Student: The target is an HK97 gp10 family phage protein: MKEPTGKNEFQAVAKAGFGNFVKAVVDIKQGIMAVGGELHADEEALLVEREGSSRENTWGVNLYTEKSGDEFIEFDSMVNIKPAFGNRSRGIESPAIREQIKAIVRRLVKP

The starting binder is a nanobody: QVQLQESGGGLVQPGGSLRLSCAASGTSPSLYNMGWYRQAPGKERELVASIIGRNKKIYAESVEGRFTISRDNVKNTLYLQMNSLKPEDTAMYYCRDIILGSWGQGTQVTVSS

Predicted complex (target, then binder):
Amino acid sequence: MKEPTGKNEFQAVAKAGFGNFVKAVVDIKQGIMAVGGELHADEEALLVEREGSSRENTWGVNLYTEKSGDEFIEFDSMVNIKPAFGNRSRGIESPAIREQIKAIVRRLVKP
Amino acid sequence: QVQLQESGGGLVQPGGSLRLSCAASGTSPSLYNMGWYRQAPGKERELVASIIGRNKKIYAESVEGRFTISRDNVKNTLYLQMNSLKPEDTAMYYCRDIILGSWGQGTQVTVSS
Repeated sequence: MKEPTGKNEFQAVAKAGFGNFVKAVVDIKQGIMAVGGELHADEEALLVEREGSSRENTWGVNLYTEKSGDEFIEFDSMVNIKPAFGNRSRGIESPAIREQIKAIVRRLVKP
Repeated sequence: QVQLQESGGGLVQPGGSLRLSCAASGTSPSLYNMGWYRQAPGKERELVASIIGRNKKIYAESVEGRFTISRDNVKNTLYLQMNSLKPEDTAMYYCRDIILGSWGQGTQVTVSS
């Protein structure tokens, strides 16, 4: 996902899927994301295969489409566990990476 | 880079049927999270139907039971079967790669007596 998209589109996808959130994987180098897949791993694979992403730059999040502010993004995914790149948990341990993700999501998700 | 090309639109009578196709060129066979959108004159683009993941299908309330979305991964093609068409279904129909946010050029569907 490279272009800004209305929040209501993500709300429709969430209702059909998990209910109140969608899974997304963000490429912090390219400033793009893959959104609405069943698994973060599938979204990451699409970014790698089709957009040339590398795993050092891809990060999994959950977007709570009915929430706002700091509650909109949950930094939680199994794909974030990558000790070779300095992240040992499902969370995103670097504050700098979290801020990059917030900026990309704010640009790509229109209110 | 992904290029999406819709086809199969046309003029049809109320109650008729059309099948739209969306051919994806320059892509891998993974048509993952694909959708059909439509835009009527003077209105915003709206989601009509989507496939999420392997086979989770989502339909707008206005088309549920009448339209069927499907995917052929061998032909790298997304389909929309539209039955029981109504004048309210008249719009430009667009294919979209939802995960990557790419759009097709659109195909016109006109339902008129």

How does it sit on the target?

Tutor: Nothing here comes from an assay; the structures and all effects on binding are computed predictions. Residues are numbered sequentially along each chain, without an antibody numbering scheme.

In the binder's CDR3, Ile99 rests against target Ala34, Val35 and Leu46, while Leu100 lies against target Arg50 and forms a backbone hydrogen bond with Met1. Binder Arg96 makes a salt bridge with target Glu9 and a hydrogen bond to Thr5, and binder Asp97 pairs with Arg50.

In CDR1, Asn33 hydrogen-bonds to the backbone of target Gly36, and Thr27 touches Arg50. In CDR2, Lys56 and Ile58 meet target Ala16. The framework adds Val2 against Arg50 and Tyr37 against Glu9.

Student: Take that as the incumbent, the best design so far, against which each mutant is judged. Would binder mutation Leu100Pro improve, impair or maintain binding?

Tutor: It likely impairs binding. Leu100 meets target Met1 and Arg50, but the mutant cannot be placed reliably on the target. Proline lacks a backbone NH and restricts the loop's shape, which may disturb the bond to Met1.

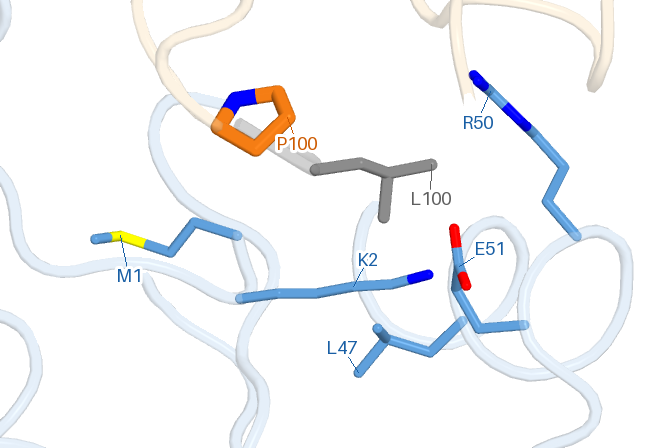
Leu100Pro near target Met1, Leu47 and Arg50, with the old side chain gray, the new one orange and target residues blue. Each close-up shows one of several predicted models, with close polar atoms joined by dashes; only those that persist from model to model count as bonds in the text.

Student: What's the likely effect of Asn33Asp?

Tutor: A predicted loss in binding. Asn33 bonds to the backbone of target Gly36, whereas the mutant has no dependable binding position. Aspartate has a similar shape but is charged and cannot donate a hydrogen bond, so the amide may be what matters.

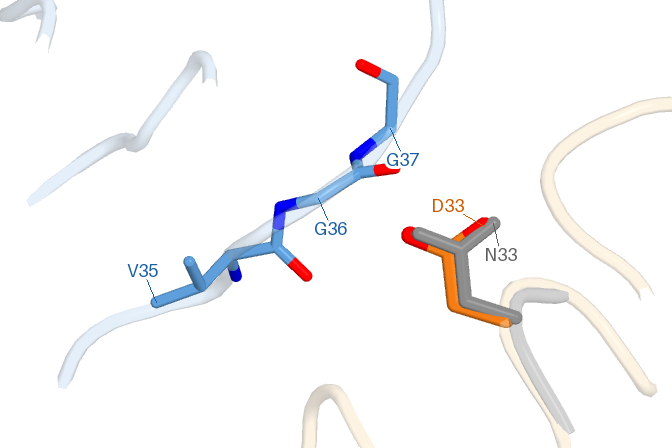
Asn33Asp laid onto the earlier design's pose, beside target Val35, Gly36 and Gly37.

Student: Does Asn33Leu make this a better binder?

Tutor: No, it is predicted to be a worse one, again with an uncertain placement. Leucine avoids the charge but cannot hydrogen-bond to Gly36. Together, the two substitutions suggest a need for asparagine's hydrogen-bond donor.

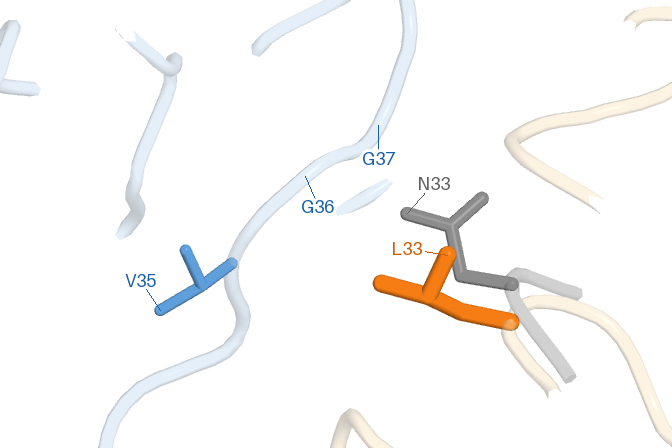
Asn33Leu beside target Val35, Gly36 and Gly37.

Student: What is expected of Arg96Leu together with Leu100Ile?

Tutor: Binding is likely impaired relative to the incumbent, and no clear arrangement emerges. Leucine cannot reproduce Arg96's bonds to target Glu9 and Thr5, and isoleucine moves the branch in the side chain facing Arg50. Either or both could be responsible.

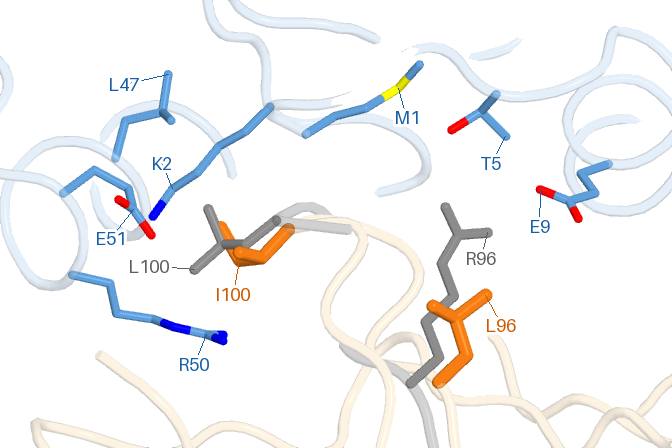
Arg96Leu and Leu100Ile with target Met1, Thr5, Glu9 and Arg50.

Student: Would Asn33Leu with Leu100Ser gain or lose affinity?

Tutor: It is likely to lose affinity, and its position on the target is unresolved. The pair removes the amide that bonds to Gly36 and shortens the side chain against Arg50. Asn33Leu is already unfavorable alone, so the serine's part is unknown.

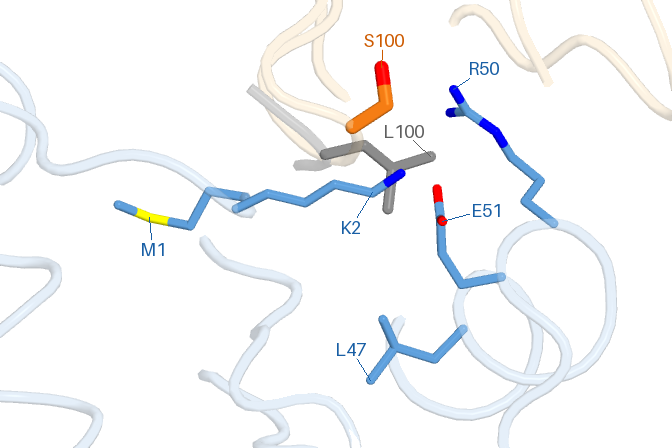
Leu100Ser with target Met1, Leu47, Arg50 and Glu51.

Student: Is Ile58Val tolerated without loss of affinity?

Tutor: No, affinity is expected to fall. Ile58 rests against target Ala16, and the valine mutant has no trustworthy fit. Being a carbon shorter, valine may not reach that small hydrophobic surface as well.

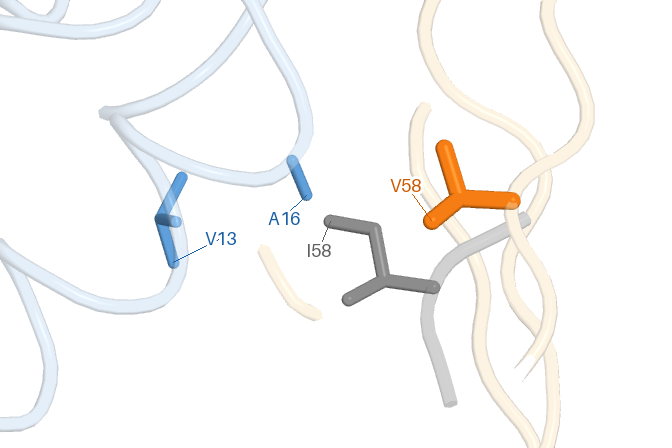
Ile58Val near target Val13 and Ala16.

Student: How would you estimate binding changes with Leu100Thr?

Tutor: It is likely impaired. Leucine's contacts with Met1 and Arg50 give way to an uncertain placement. Threonine is shorter and more polar, so it probably covers less of the hydrocarbon stem of Arg50.

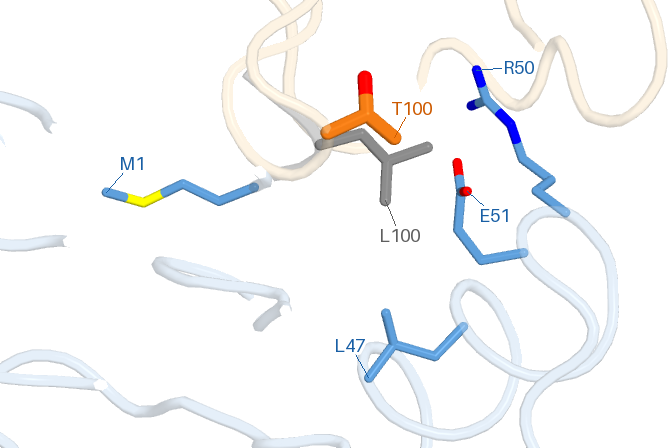
Leu100Thr laid onto the earlier design's pose, near target Met1, Leu47 and Arg50.

Student: And the likely effect of Leu100Asp?

Tutor: Likely a loss in binding. Aspartate could in principle pair with Arg50, but no reliable complex is predicted. Leucine's nonpolar bulk seems to suit this spot better than a complementary charge.

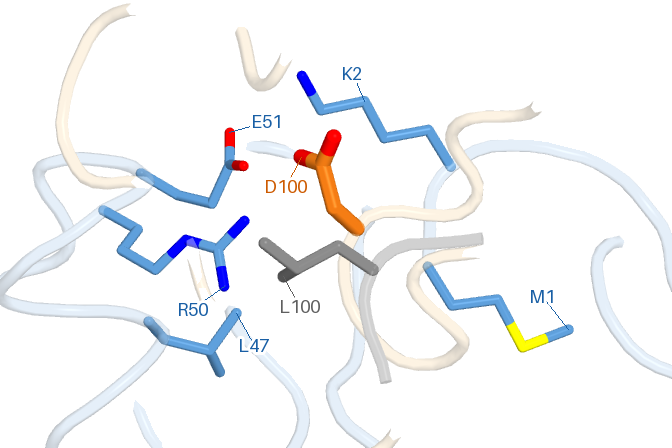
Leu100Asp laid onto the earlier design's pose, near target Met1, Arg50 and Glu51.

Student: Does Ser28Asp give a better binder?

Tutor: No, a worse one by prediction. Ser28, in CDR1, only grazes target Glu49 and Arg50, and the mutant's placement is unclear. Repulsion from Glu49 or crowding is possible, but such light contacts do not settle the cause.

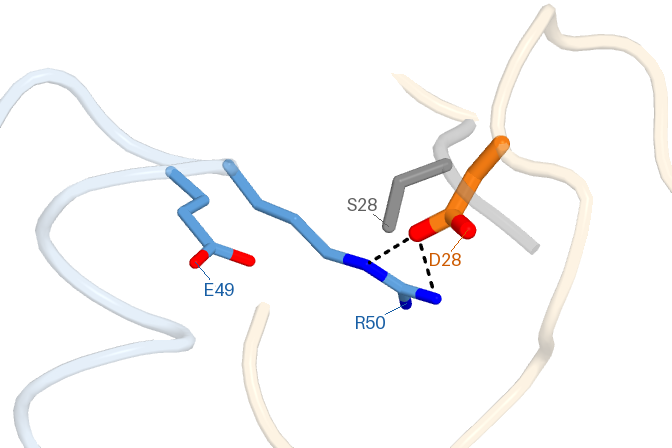
Ser28Asp beside target Glu49 and Arg50.

Student: How should Leu31Ile with Tyr32Pro compare with the incumbent?

Tutor: Predicted binding is greatly improved, and this mutant becomes the incumbent. Leu31 has no lasting target contact and Tyr32 only brushes Asp42; neither replacement holds a steady contact. Elsewhere, binder Leu100 gains target Ala34, while the Asp97 salt bridge to Arg50 disappears.

These contacts do not explain so large a gain. The pair may favor a useful CDR1 shape, but neither mutation can be credited alone.

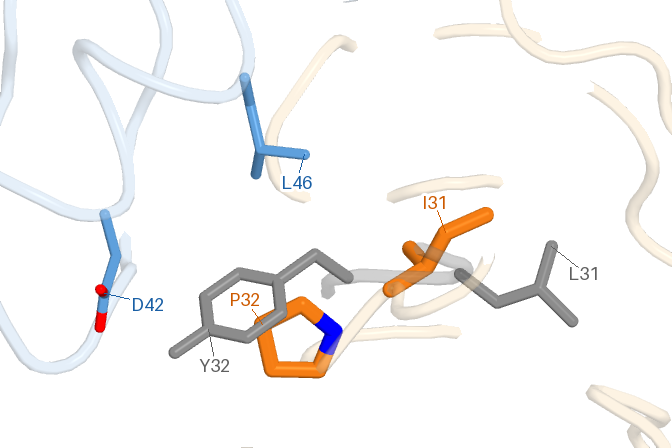
Leu31Ile and Tyr32Pro near target Asp42 and Leu46.

Student: Is Gly53His, added to that, likely to gain or lose affinity?

Tutor: It is likely to gain a great deal, and it is the new incumbent. Glycine at this CDR2 position makes no stable contact. Histidine nestles against target Gly17, Phe18, Gly37 and Glu38 and hydrogen-bonds to the backbone of Gly36. Glycine-rich loops leave their backbone accessible, which plausibly suits a flat, polar ring.

Binder Pro29 also picks up target Ala45, Ile99 picks up Gly36, and Leu100 reaches Leu47.

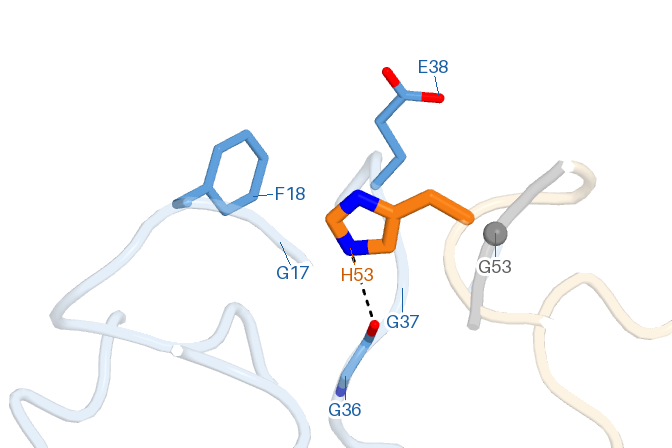
Gly53His among target Gly17, Phe18, Gly36, Gly37 and Glu38.

Student: Is Ile99Thr tolerated?

Tutor: No, predicted affinity drops. In the incumbent, Ile99 touches target Ala34, Gly36 and Leu46 and bonds backbone to backbone with Val35. Threonine keeps all but the Gly36 contact. Binder Pro32 gains target Gly37 and Leu46, but Ile31 loses a contact it now has with Arg50, and Leu100 loses Leu47. A smaller, polar side chain probably fills this hydrophobic site less well.

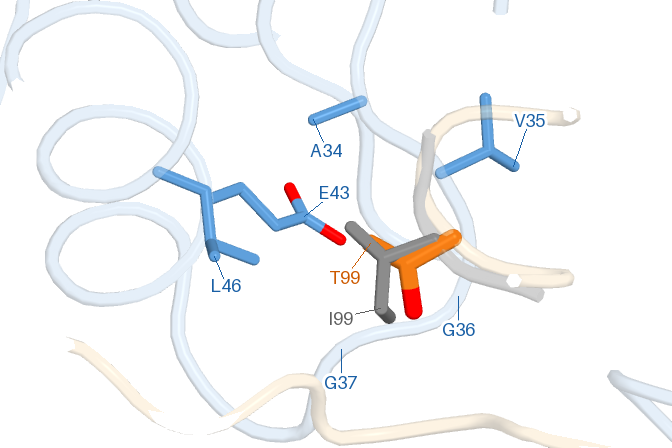
Ile99Thr with target Ala34, Val35, Gly36 and Leu46.

Student: Would Ile99Leu improve, impair or maintain binding?

Tutor: It likely impairs binding severely. Leucine keeps the Val35 bond and the Gly36 and Leu46 contacts, but trades Ala34 for Gly37, and binder Leu100 again loses Leu47. Isoleucine and threonine both branch next to the backbone and both touch Ala34, so shape may matter even more than hydrophobicity here.

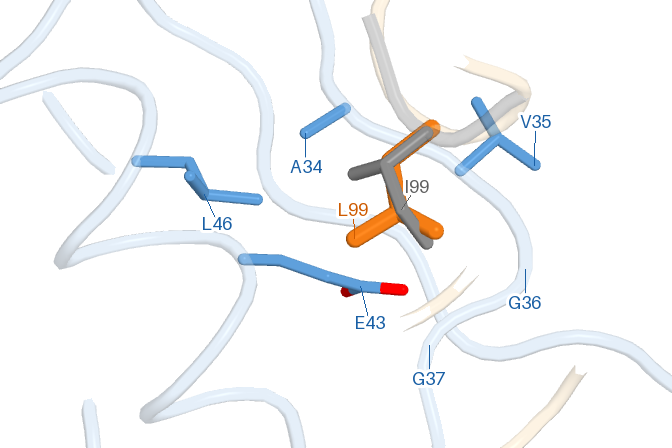
Ile99Leu with target Ala34, Val35, Gly36, Gly37 and Leu46.

Student: What's the likely effect of Leu100Trp?

Tutor: A large predicted loss in binding. Leu100 now sits among target Ala34, Leu46, Leu47, Arg50 and Glu51, still bonded to Met1. With tryptophan, no convincing complex emerges, perhaps because its rings are too bulky. Smaller replacements also fare worse, suggesting a site fitted closely to leucine.

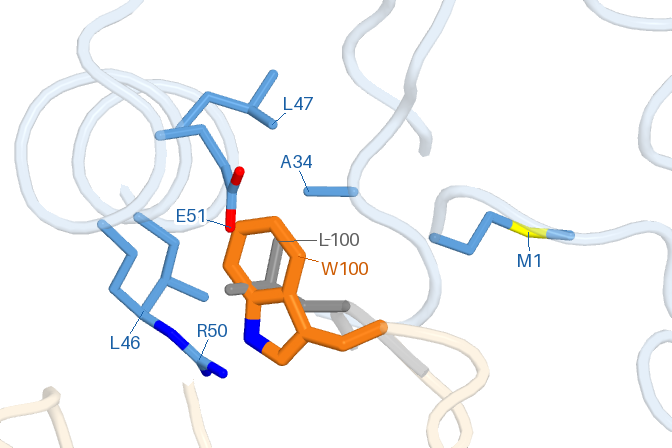
Leu100Trp among target Met1, Ala34, Leu46, Leu47, Arg50 and Glu51.

Student: Does Pro29Ala make the binder better?

Tutor: No, it is expected to be worse. Pro29 lies against target Ala45, Leu46 and Glu49, and its backbone bonds to Arg50. Alanine keeps only that bond. Binder Thr27 and Asp97 regain their interactions with Arg50, but these apparently cannot replace the proline ring's fit against the helix.

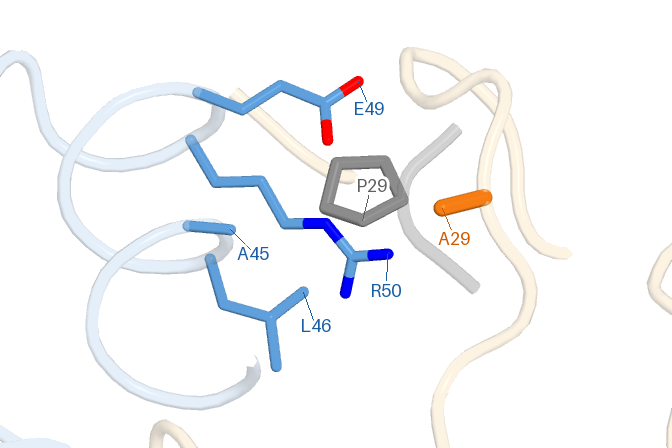
Pro29Ala beside target Ala45, Leu46, Glu49 and Arg50.

Student: What outcome is expected for Ser28Gly?

Tutor: Binding is likely improved, so this mutant takes over as incumbent. Serine just skims target Arg50, whereas glycine makes a backbone hydrogen bond to it, although binder Leu100 loses its contact with Leu46. Dropping the side chain may let the loop turn or approach more easily, which would also fit the poorer result with the larger aspartate.

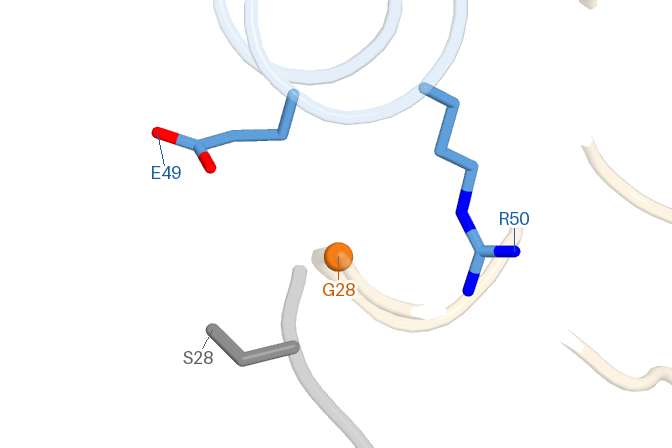
Ser28Gly beside target Glu49 and Arg50.

Student: Would Arg96Thr gain or lose affinity?

Tutor: It is likely to lose a great deal. Arg96 forms a salt bridge with target Glu9, while the short, neutral threonine holds no steady contact. Binder Leu100 recovers Leu46, apparently to little benefit. This single mutation points to the value of a long, positive side chain here.

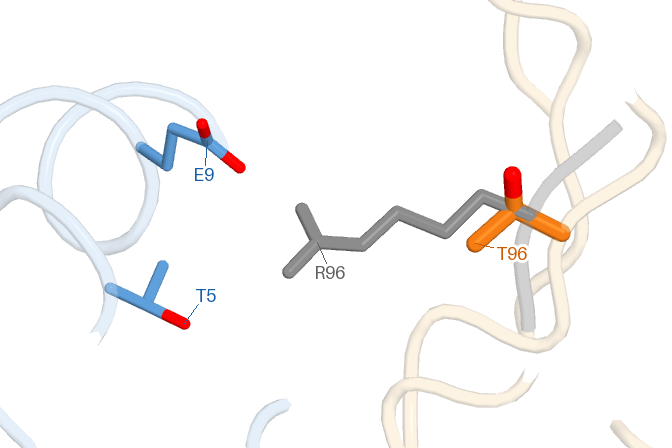
Arg96Thr near target Thr5 and Glu9.

Student: Which design is best overall?

Tutor: The one carrying Ser28Gly, Leu31Ile, Tyr32Pro and Gly53His. It is predicted to bind far better than the start, with a confidently modelled interface.

Its sequence is: QVQLQESGGGLVQPGGSLRLSCAASGTGPSIPNMGWYRQAPGKERELVASIIHRNKKIYAESVEGRFTISRDNVKNTLYLQMNSLKPEDTAMYYCRDIILGSWGQGTQVTVSS

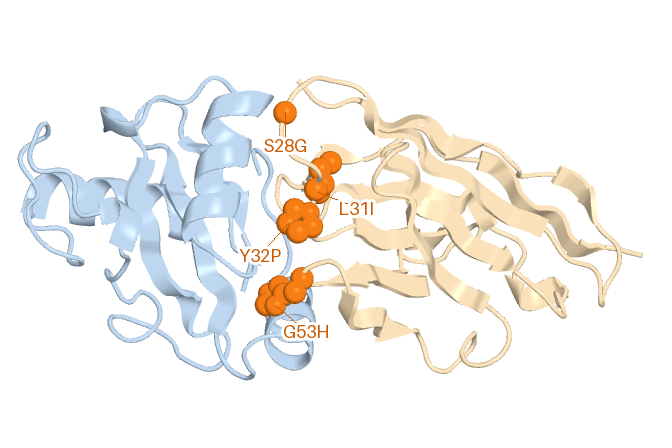
The whole final complex, with the target pale blue, the binder pale orange and side chains that differ from the start shown as orange spheres.

Student: What does this target want from a binder?

Tutor: The predictions favor closely fitting hydrophobic side chains: Ile99 against target Ala34, Gly36 and Leu46; Leu100 against Ala34, Leu47 and Arg50; Pro29 on the helix at Ala45 and Leu46; and Ile58 at Ala16. Around these, they favor Arg96's positive charge at target Glu9, and hydrogen bonds from Asn33 and His53 to the Gly36 backbone, with the histidine ring beside Phe18. Glycine at binder position 28 lets the backbone engage Arg50, and Ile31 with Pro32 is favored as a pair.

They disfavor shortening Ile58 or Pro29, changing the size or branching of Ile99 or Leu100, and removing Asn33's amide or Arg96's charge. Aspartate at binder position 28 or 100 is also one to avoid: despite its charge, target Arg50 seems best met by nonpolar contact and backbone hydrogen bonds.